# Substitutions in an antibody Fv against a HIT-like cell-cycle regulation protein

The target is a cell-cycle regulation HIT-like protein from Candidatus Kinetoplastibacterium, or possibly one domain of it. All structures and binding effects here are computed rather than measured, and may be mistaken.

Target sequence: MNDDCIFCKIIKKDLPAKIVFEDKEFIVFCDKNPIAKLHLLLVTRTHIESLQNISNNDSEWLGRMISIIPKLAIDNGCKDGFRIVSNAGINSGQEVPHLHFHILGGRDLHRKML

Starting design: VH: QVQLQQSGPGLVKPSGTLSLTCAVSGASISRSYGWSWVRQSPGRGLEWIGGIFFKGITAYSPSLKSRVTMSVDQPKNQFSLHLTSVTAADTAVYYCARLRIDDSYWGQGTLVTVSS VL: DIQLTQSPSSLSVSVGDRVTITCRASQAIYINLAWYQQKPGKAPKLLLYAADELQSGVPSRFSGSGSGTDFTLTISSLQPEDFATYYCQHANEGFFFGGGTKVEIK

Backbone model:
């Protein structure tokens, strides 16, 4: 846990957020400033700054992390498609230094990658 | 160690305003969060009224938010509850508390009766 | 507006009994559930959080289980000091309690 991290505060429920899923490893909540009809943040409960900090020893839990996304997207109306984005490091535009995936969906979703 | 001490009147007339104050020692309200009011009555059980979250964000129970406000007196390290337009249904034991998902500290409780 | 429904509302039990209390959420709250104990004349006390994590100082006869919408608090062998009312609670944008279960010693 990092006391300065906004996502760590949400994980501890010290900052309100609309929680869509949580277990012992991950938490999913709505982005407060959505850029698509569906905009969820899938976040590690352990404070890890980005994908830049991952090693070969992390493959099993990373697999579990990615495996959550299809059901979340389908259950939230996006069976026909969704986009996952993870910004790693300052040059990607990462604003919160806590590993997360954006899950984006809806028929208004921008079709080009950027 | 966090300690909470409540004060305020135990009797309020119908249509009046219920006002209670919680004095906090062992923590700074302005530098922390989780400061809440909870009430309890035989018909409703425990009912969270509202609280102060990280960065001073306040939230209120949807069922009460039209009638409730909370305030902080930073110099005195106190936070207060104001519930307007009270009826007999607001008769309850009122608690101030510090509530987090893995920790809680509670004041002593104050019975507030709404009666003519 | 996620509602928590506890059952039973009350029960009479003997010392040594296994006690089971249930809490059902109107929508999935996954593991976001806590259990509180309240004895007469006292403020509530946190027993468990995150569905099954025991708070420091809570006896091991208390346990929790469940995920999603259906949750259970179990007291494996009831002691005289366990006479109390038990509340479930979720913390999605606030702290919202179930209706309570009163456990009376027979």
């Amino acid at each position: 846990m990092n006391d300065d991290c906004i996502f760590c505060k949400i994980i501890k429920k010290d900052l309100p957020a609309k929680i869509v899923f949580e277990d012992k490893e991950f938490i999913v909540f709505c982005d407060k400033n959505p850029i698509a009809k569906l905009h969820l943040l899938l976040v590690t409960r352990t404070h890890i700054e980005s994908l830049q900090n991952i090693s070969n020893n992390d493959s099993e839990w990373l697999g579990r992390m990615i495996s959550i996304i299809p059901k979340l997207a389908i259950d939230n109306g996006c069976k026909d498609g969704f986009r996952i984005v993870s910004n790693a490091g300052i040059n990607s535009g990462q604003e919160v230094p806590h590993l997360h995936f954006h899950i984006l969906g809806g028929r208004d979703l921008h079709r080009k990658m950027l | 160690q966090v300690q909470l001490q409540q004060s305020g009147p135990g009797l309020v007339k119908p249509s009046g305003t219920l006002s209670l104050t919680c004095a906090v020692s062992g923590a700074s309200i302005s530098r922390s969060y989780g400061w809440s009011w909870v009430r309890q009555s035989p018909g409703r059980g425990l009912e969270w009224i509202g609280g102060i979250f990280f960065k001073g964000i306040t939230a209120y129970s949807p069922s009460l938010k039209s009638r409730v406000t909370m305030s902080v007196d930073q110099p005195k390290n106190q936070f207060s509850l104001h519930l307007t337009s009270v009826t007999a249904a607001d008769t309850a034991v009122y608690y101030c508390a510090r509530l987090r998902i893995d920790d809680s500290y509670w004041g002593q409780g104050t019975l507030v009766t709404v009666s003519s | 507006d996620i509602q928590l429904t506890q059952s039973p509302s009350s029960l009479s039990v003997s010392v040594g009994d296994r006690v089971t209390i249930t809490c059902r959420a109107s929508q999935a709250i996954y593991i976001n559930l806590a259990w509180y104990q309240q004895k007469p004349g006292k403020a509530p006390k946190l027993l468990l959080y995150a569905a099954d994590e025991l708070q420091s100082g809570v006896p091991s006869r208390f346990s929790g289980s469940g995920s999603g919408t259906d949750f259970t608090l179990t007291i494996s062998s009831l002691q005289p000091e366990d006479f109390a009312t038990y509340y479930c609670q979720h913390a999605n944008e606030g702290f919202f309690f179930g209706g309570g279960t009163k456990v009376e010693i027979k």

Binder residues carry H: for the heavy chain or L: for the light chain, and residues without a prefix belong to the target. Numbering runs sequentially along each chain.

The starting Fv lies along a target stretch that runs from a helix (K9, K12) through a loop (K13 to I19) into a strand (V20 to E22). The heavy chain covers the helix and early loop, where H:Y33 contacts K9 and D14, H:F53 meets D14 and P16, and H:F54 meets K9 and L15. The CDR-H3 residues H:R100 and H:I101 sit beside K12 to D14.

The light chain covers the rest. CDR-L3 touches K13, A17 and I19, while L:Y30 and L:I31 span V20 to K24, and L:D52 and L:E53 form salt bridges with K24. This design is the initial running best.

## 1. A to W at position L:91

L:A91, in CDR-L3, rests against K13. Next to the running best, the tryptophan variant is predicted to bind the target far worse, and it is dropped.

The variant has no reliable modelled placement, so its contacts are unknown. A plausible reading is that the space beside K13 accommodates a methyl group but not an indole ring.

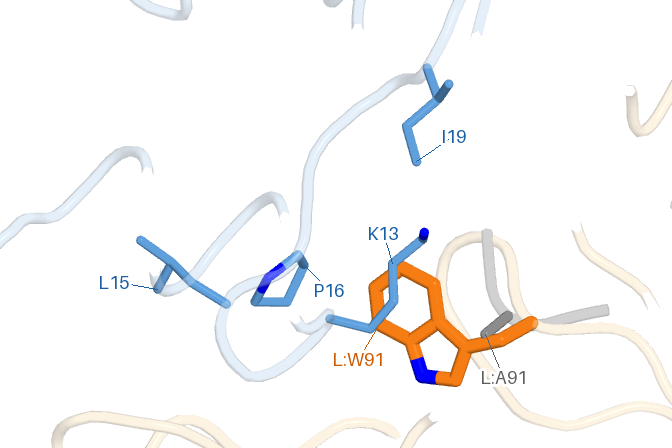
A to W at position L:91 near target K13, L15, P16 and I19, with the old side chain gray, the new one orange and the target's residues blue. In every panel, a dashed line is a polar contact in that particular model; some don't hold up in repeat predictions, and the text doesn't count them.

## 2. Y to K at position H:33 and E to Y at position L:53

H:Y33, in CDR-H1, lies against K9 and D14 and hydrogen-bonds to both. L:E53, in CDR-L2, pairs with K24. The variant's predicted affinity for the target decreases, and neither substitution is kept.

Again the binding geometry is uncertain. A lysine near K9 could be repelled, and tyrosine cannot supply the charge that pairs with K24. Either change, or both, could be responsible.

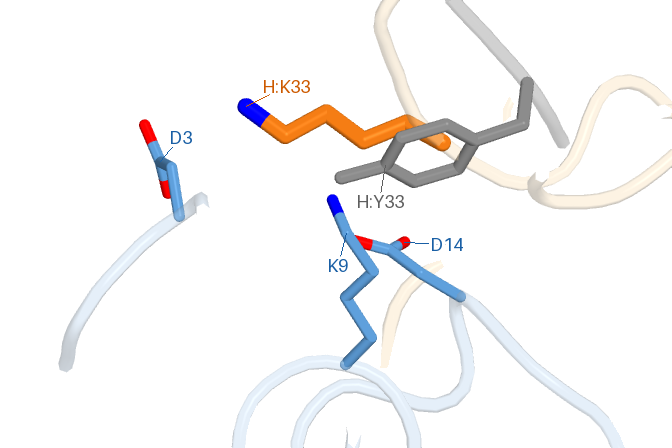
Y to K at position H:33, shown with target D3, K9 and D14.

## 3. R to I at position H:100 and I to T at position H:101

H:R100 forms a salt bridge with D14 but also sits near the like charge of K12. H:I101 leans on K12 and K13. Status of the pair: predicted affinity improves over the running best, and both substitutions are carried forward.

H:I100 now lies against K12. H:T101 touches K12 too and hydrogen-bonds to the backbone of I11 and K12, including a main-chain-to-main-chain bond with K12. H:R98 takes over the D14 salt bridge, along with the proximity to K12.

Elsewhere, L:N92 gains a hydrogen bond to the I19 backbone, H:Y33 loses its hydrogen bonds, and L:E93 leaves A17. The gain may come from CDR-H3 fitting the helix end more closely while D14 keeps a partner, but neither substitution can be credited alone.

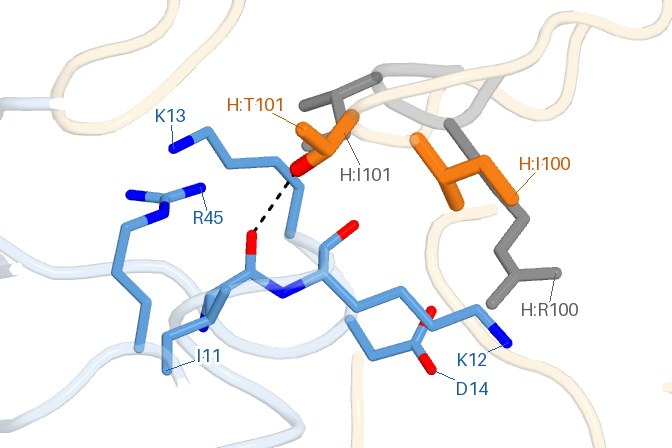
R to I at position H:100 and I to T at position H:101, shown with target I11, K12, K13, D14 and R45.

## 4. A to F at position H:59

H:A59, in CDR-H2, has no consistent contact with the target. Grafting phenylalanine onto the running best loosens its predicted grip, so alanine stays.

The ring reaches P16, and L:E93 regains contact with A17. Aromatic rings often sit well against proline, and these added contacts do not explain the loss.

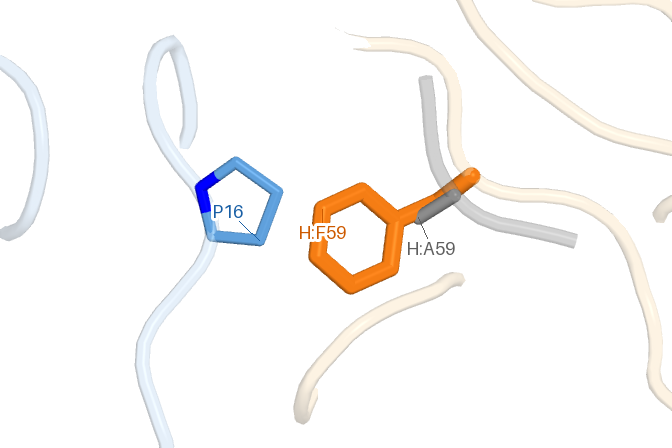
A to F at position H:59, shown with target P16.

## 5. S to K at position H:32

H:S32, in CDR-H1, makes no persistent target contact. The lysine substitution is roughly binding-neutral in the prediction, and the running best stands.

H:K32 comes near the like charge of K12 and finds no favorable partner. Its flexible side chain may let solvent screen the repulsion.

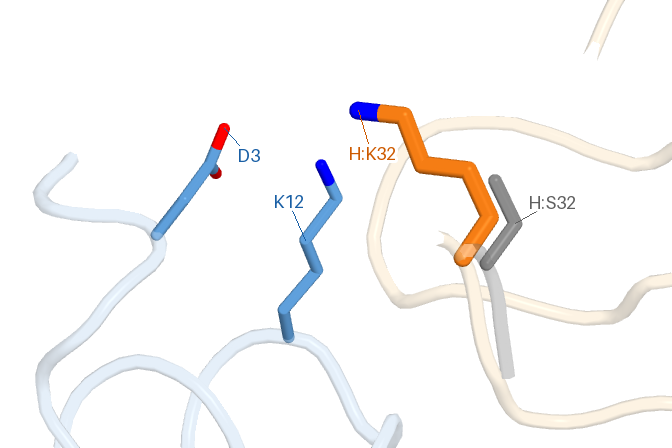
S to K at position H:32, shown with target D3 and K12.

## 6. R to K at position H:98

H:R98, in CDR-H3, holds the salt bridge with D14 and lies near K12. From what the model says, lysine here likely diminishes binding, and arginine is retained.

H:K98 still pairs with D14 and avoids the close approach to K12. However, contacts vanish between H:Y33 and D14, H:I100 and K12, and L:N92 and I19. Charge alone seems insufficient: arginine's longer reach and flat guanidinium group may hold D14 in a way that suits the surrounding contacts.

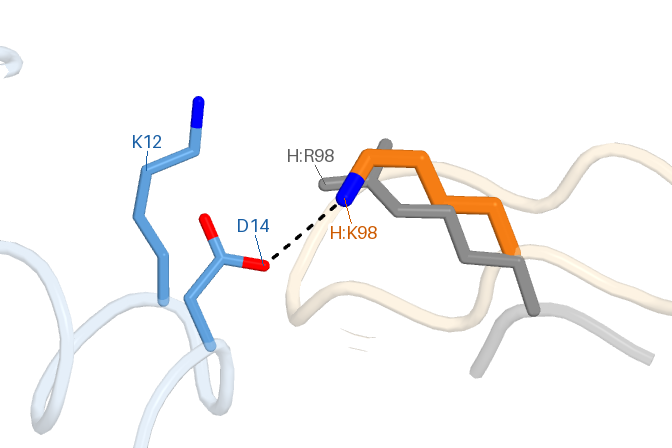
R to K at position H:98, shown with target K12 and D14.

## 7. Y to V at position L:30 and D to Y at position L:52

L:Y30, in CDR-L1, lies along V20, F21 and E22 and hydrogen-bonds to the V20 backbone. L:D52, in CDR-L2, pairs with K24. Next to the running best, this variant is predicted to bind far worse, and both substitutions are discarded.

The model cannot place it with confidence. Valine lacks tyrosine's broad surface and hydroxyl, while tyrosine at L:52 removes a charge facing K24. Both changes plausibly weaken this end of the interface, though their shares cannot be separated.

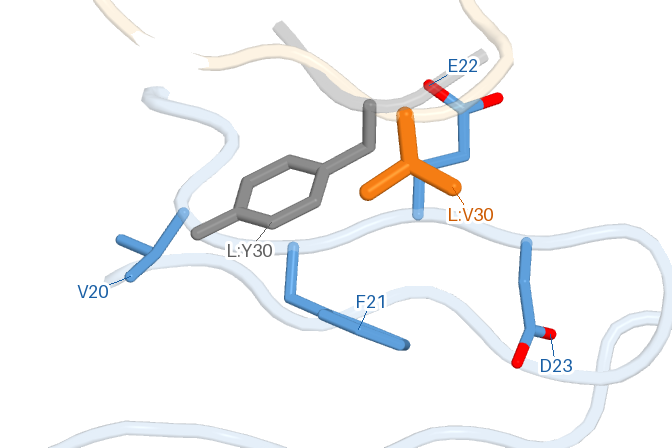
Y to V at position L:30, with the variant laid onto the earlier design's pose beside target V20, F21, E22 and D23.

## 8. L to T at position H:99

H:L99, in CDR-H3, only grazes K13. The threonine variant's predicted affinity falls sharply, so leucine stays.

H:T99 grazes K13 just as lightly, and H:R98 is no longer close to K12. Neither observation explains so large a loss. Leucine may support the shape of CDR-H3 in a way that a smaller, polar, beta-branched residue cannot.

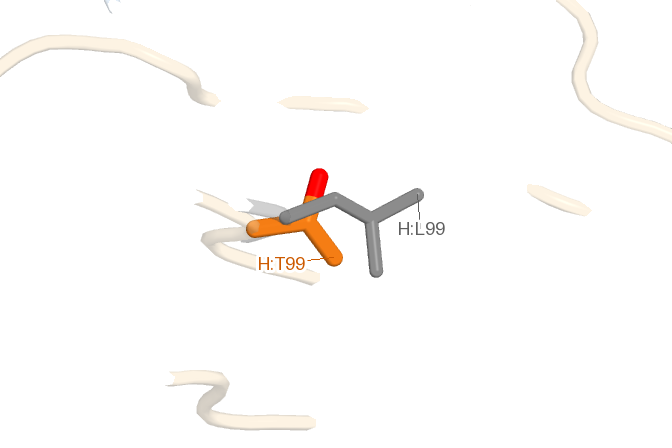
L to T at position H:99, with no target residue close enough to be drawn.

## 9. T to L at position H:101

H:T101 touches K12 and hydrogen-bonds to the backbone of I11 and K12. Status of the leucine substitution: predicted affinity improves over the running best, and the variant takes its place.

H:L101 gives up threonine's side-chain hydrogen bonding but keeps the main-chain bond to K12. It lies against both K12 and K13, as the original isoleucine did, and the like-charge approach of H:R98 to K12 disappears. Lysines have long hydrocarbon stems, and covering them may be worth more here than a hydroxyl's bonds.

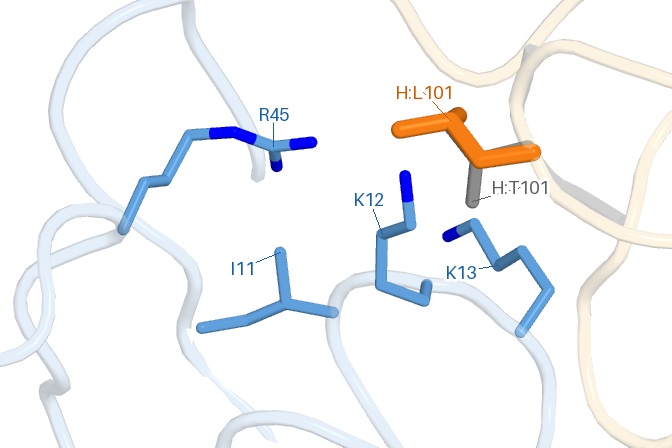
T to L at position H:101, shown with target I11, K12, K13 and R45.

## 10. D to Q at position H:102

In the running best, H:D102 of CDR-H3 forms a salt bridge with K12. Grafting in glutamine weakens the modelled hold on the target, and aspartate is kept.

H:Q102 has no lasting target contact. The likely cost is the lost negative charge, which suits this lysine-rich patch better than a neutral amide does.

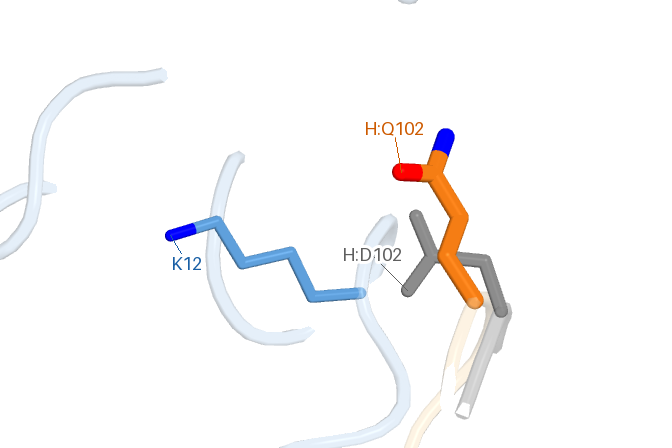
D to Q at position H:102, shown with target K12.

## 11. Y to H at position H:33

By this stage H:Y33 simply rests against K9. Histidine is a predicted gain for binding and joins the running best.

H:H33 only brushes K9 and D14, so added contact does not account for the result. The smaller ring may ease crowding between CDR-H1 and the target while probably remaining mostly uncharged, unlike the lysine in variant 2.

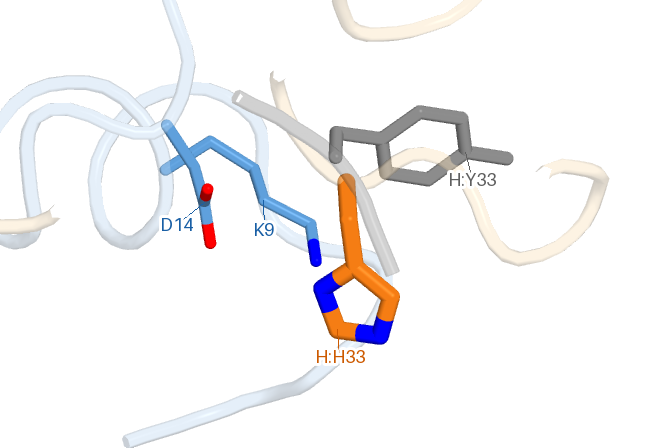
Y to H at position H:33, shown with target K9 and D14.

## 12. R to S at position H:31

H:R31, in CDR-H1, makes only glancing contact with K9. According to the model, serine likely enhances binding, and it is carried forward.

H:S31 has no regular target contact itself, but its neighbor H:S32 gains a backbone hydrogen bond to K9. Removing a bulky positive side chain near that lysine may let the loop settle closer.

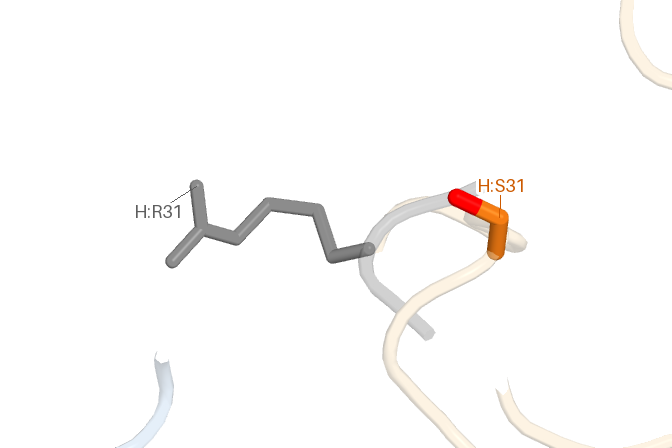
R to S at position H:31, with the old binder laid onto the new pose and no target residue close enough to be drawn.

## 13. A to F at position H:59

This substitution is now made in the updated design, where H:A59 lightly touches P16. Next to the running best, the variant is predicted to bind worse, and it is set aside.

H:F59 again lies against P16, and this time the H:S32 backbone bond to K9 is lost. The losses in both backgrounds suggest that bulk here disturbs the heavy chain's fit by more than the proline contact repays.

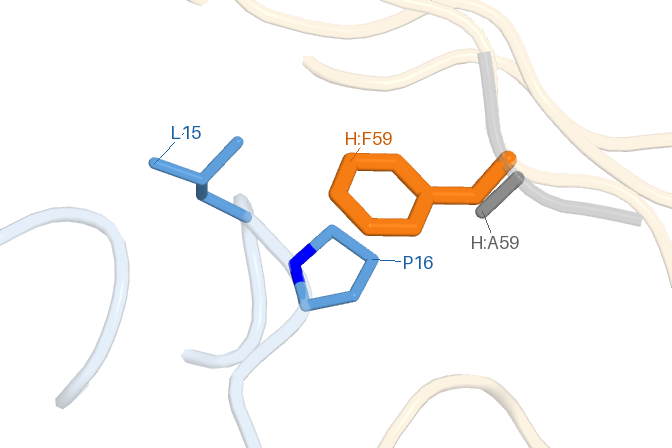
A to F at position H:59, shown with target L15 and P16.

## 14. I to V at position H:57

H:I57, in CDR-H2, just reaches L15. The valine variant's predicted affinity is about maintained, and the running best keeps isoleucine.

The shorter side chain loses that faint contact, which apparently contributes little.

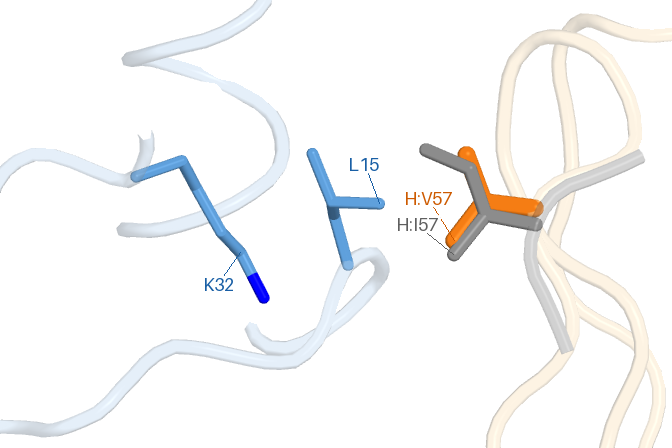
I to V at position H:57, shown with target L15 and K32.

## 15. S to K at position H:32

H:S32 now makes a backbone hydrogen bond to K9, which it lacked when variant 5 was made. Status of the lysine substitution: predicted affinity diminishes versus the running best, so serine remains.

H:K32 loses that bond and only skims D3. H:H33 gains contact with K9, but D14 loses both a backbone hydrogen bond from H:G34 and contact with H:I100. Lysine seems tolerable while this position stands clear of the target, but disruptive once CDR-H1 sits close.

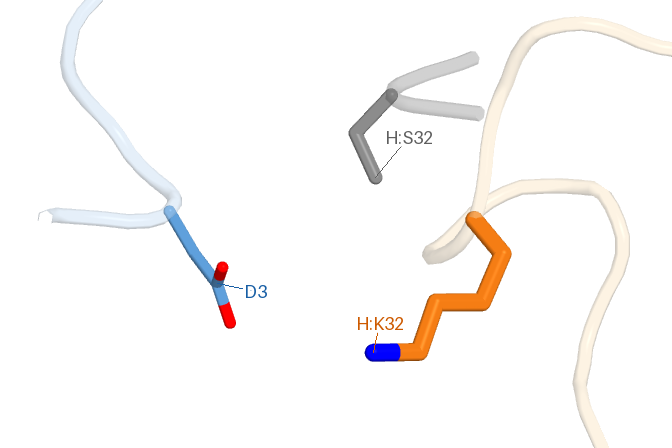
S to K at position H:32, with the old binder laid onto the new pose beside target D3.

## The best design

Variant 12 is the overall best. It is predicted to bind far better than the start, with a confidently modelled interface. Its net substitutions are R to S at position H:31, Y to H at position H:33, R to I at position H:100 and I to L at position H:101. The light chain is unchanged.

Final design: VH: QVQLQQSGPGLVKPSGTLSLTCAVSGASISSSHGWSWVRQSPGRGLEWIGGIFFKGITAYSPSLKSRVTMSVDQPKNQFSLHLTSVTAADTAVYYCARLILDDSYWGQGTLVTVSS VL: DIQLTQSPSSLSVSVGDRVTITCRASQAIYINLAWYQQKPGKAPKLLLYAADELQSGVPSRFSGSGSGTDFTLTISSLQPEDFATYYCQHANEGFFFGGGTKVEIK

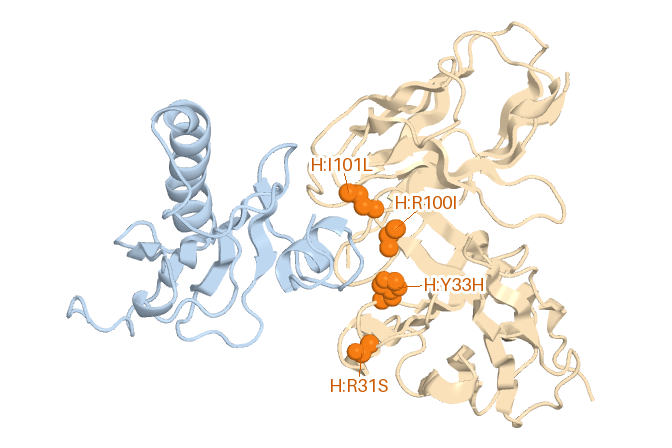
The whole final complex, with the target pale blue, the binder pale orange and the side chains that differ from the start as orange spheres.

## What this target wants from a binder

Around K12 to D14, the predictions favor arginine at H:98 to pair with D14 and aspartate at H:102 to face K12. Between them they favor a hydrophobic run, with leucine at H:99, probably as loop support, and leucine at H:101 against K12 and K13. Isoleucine at H:100 touches D14, though it was introduced only as part of a pair.

Near K9, they favor compact side chains, with serine at H:31 and H:32 and histidine at H:33. In that arrangement the CDR-H1 backbone bonds to K9 and D14, while H:F53 and H:F54 cover L15, P16 and K9.

On the light chain, they favor keeping a small residue at L:91, which meets K13 alongside L:F95. L:N92 and L:E93 bond to the target loop's backbone, L:Y30 and L:I31 cover V20 to K24, and the acids at L:52 and L:53 pair with K24. The evidence for L:Y30 and these acids comes only from paired substitutions.

The predictions argue against large rings at L:91 and H:59, positive side chains in a closely seated CDR-H1, and removing acids that face target lysines. They also argue against judging a residue by its target contacts alone, since H:L99 has almost none and replacing it with threonine is predicted to be very costly.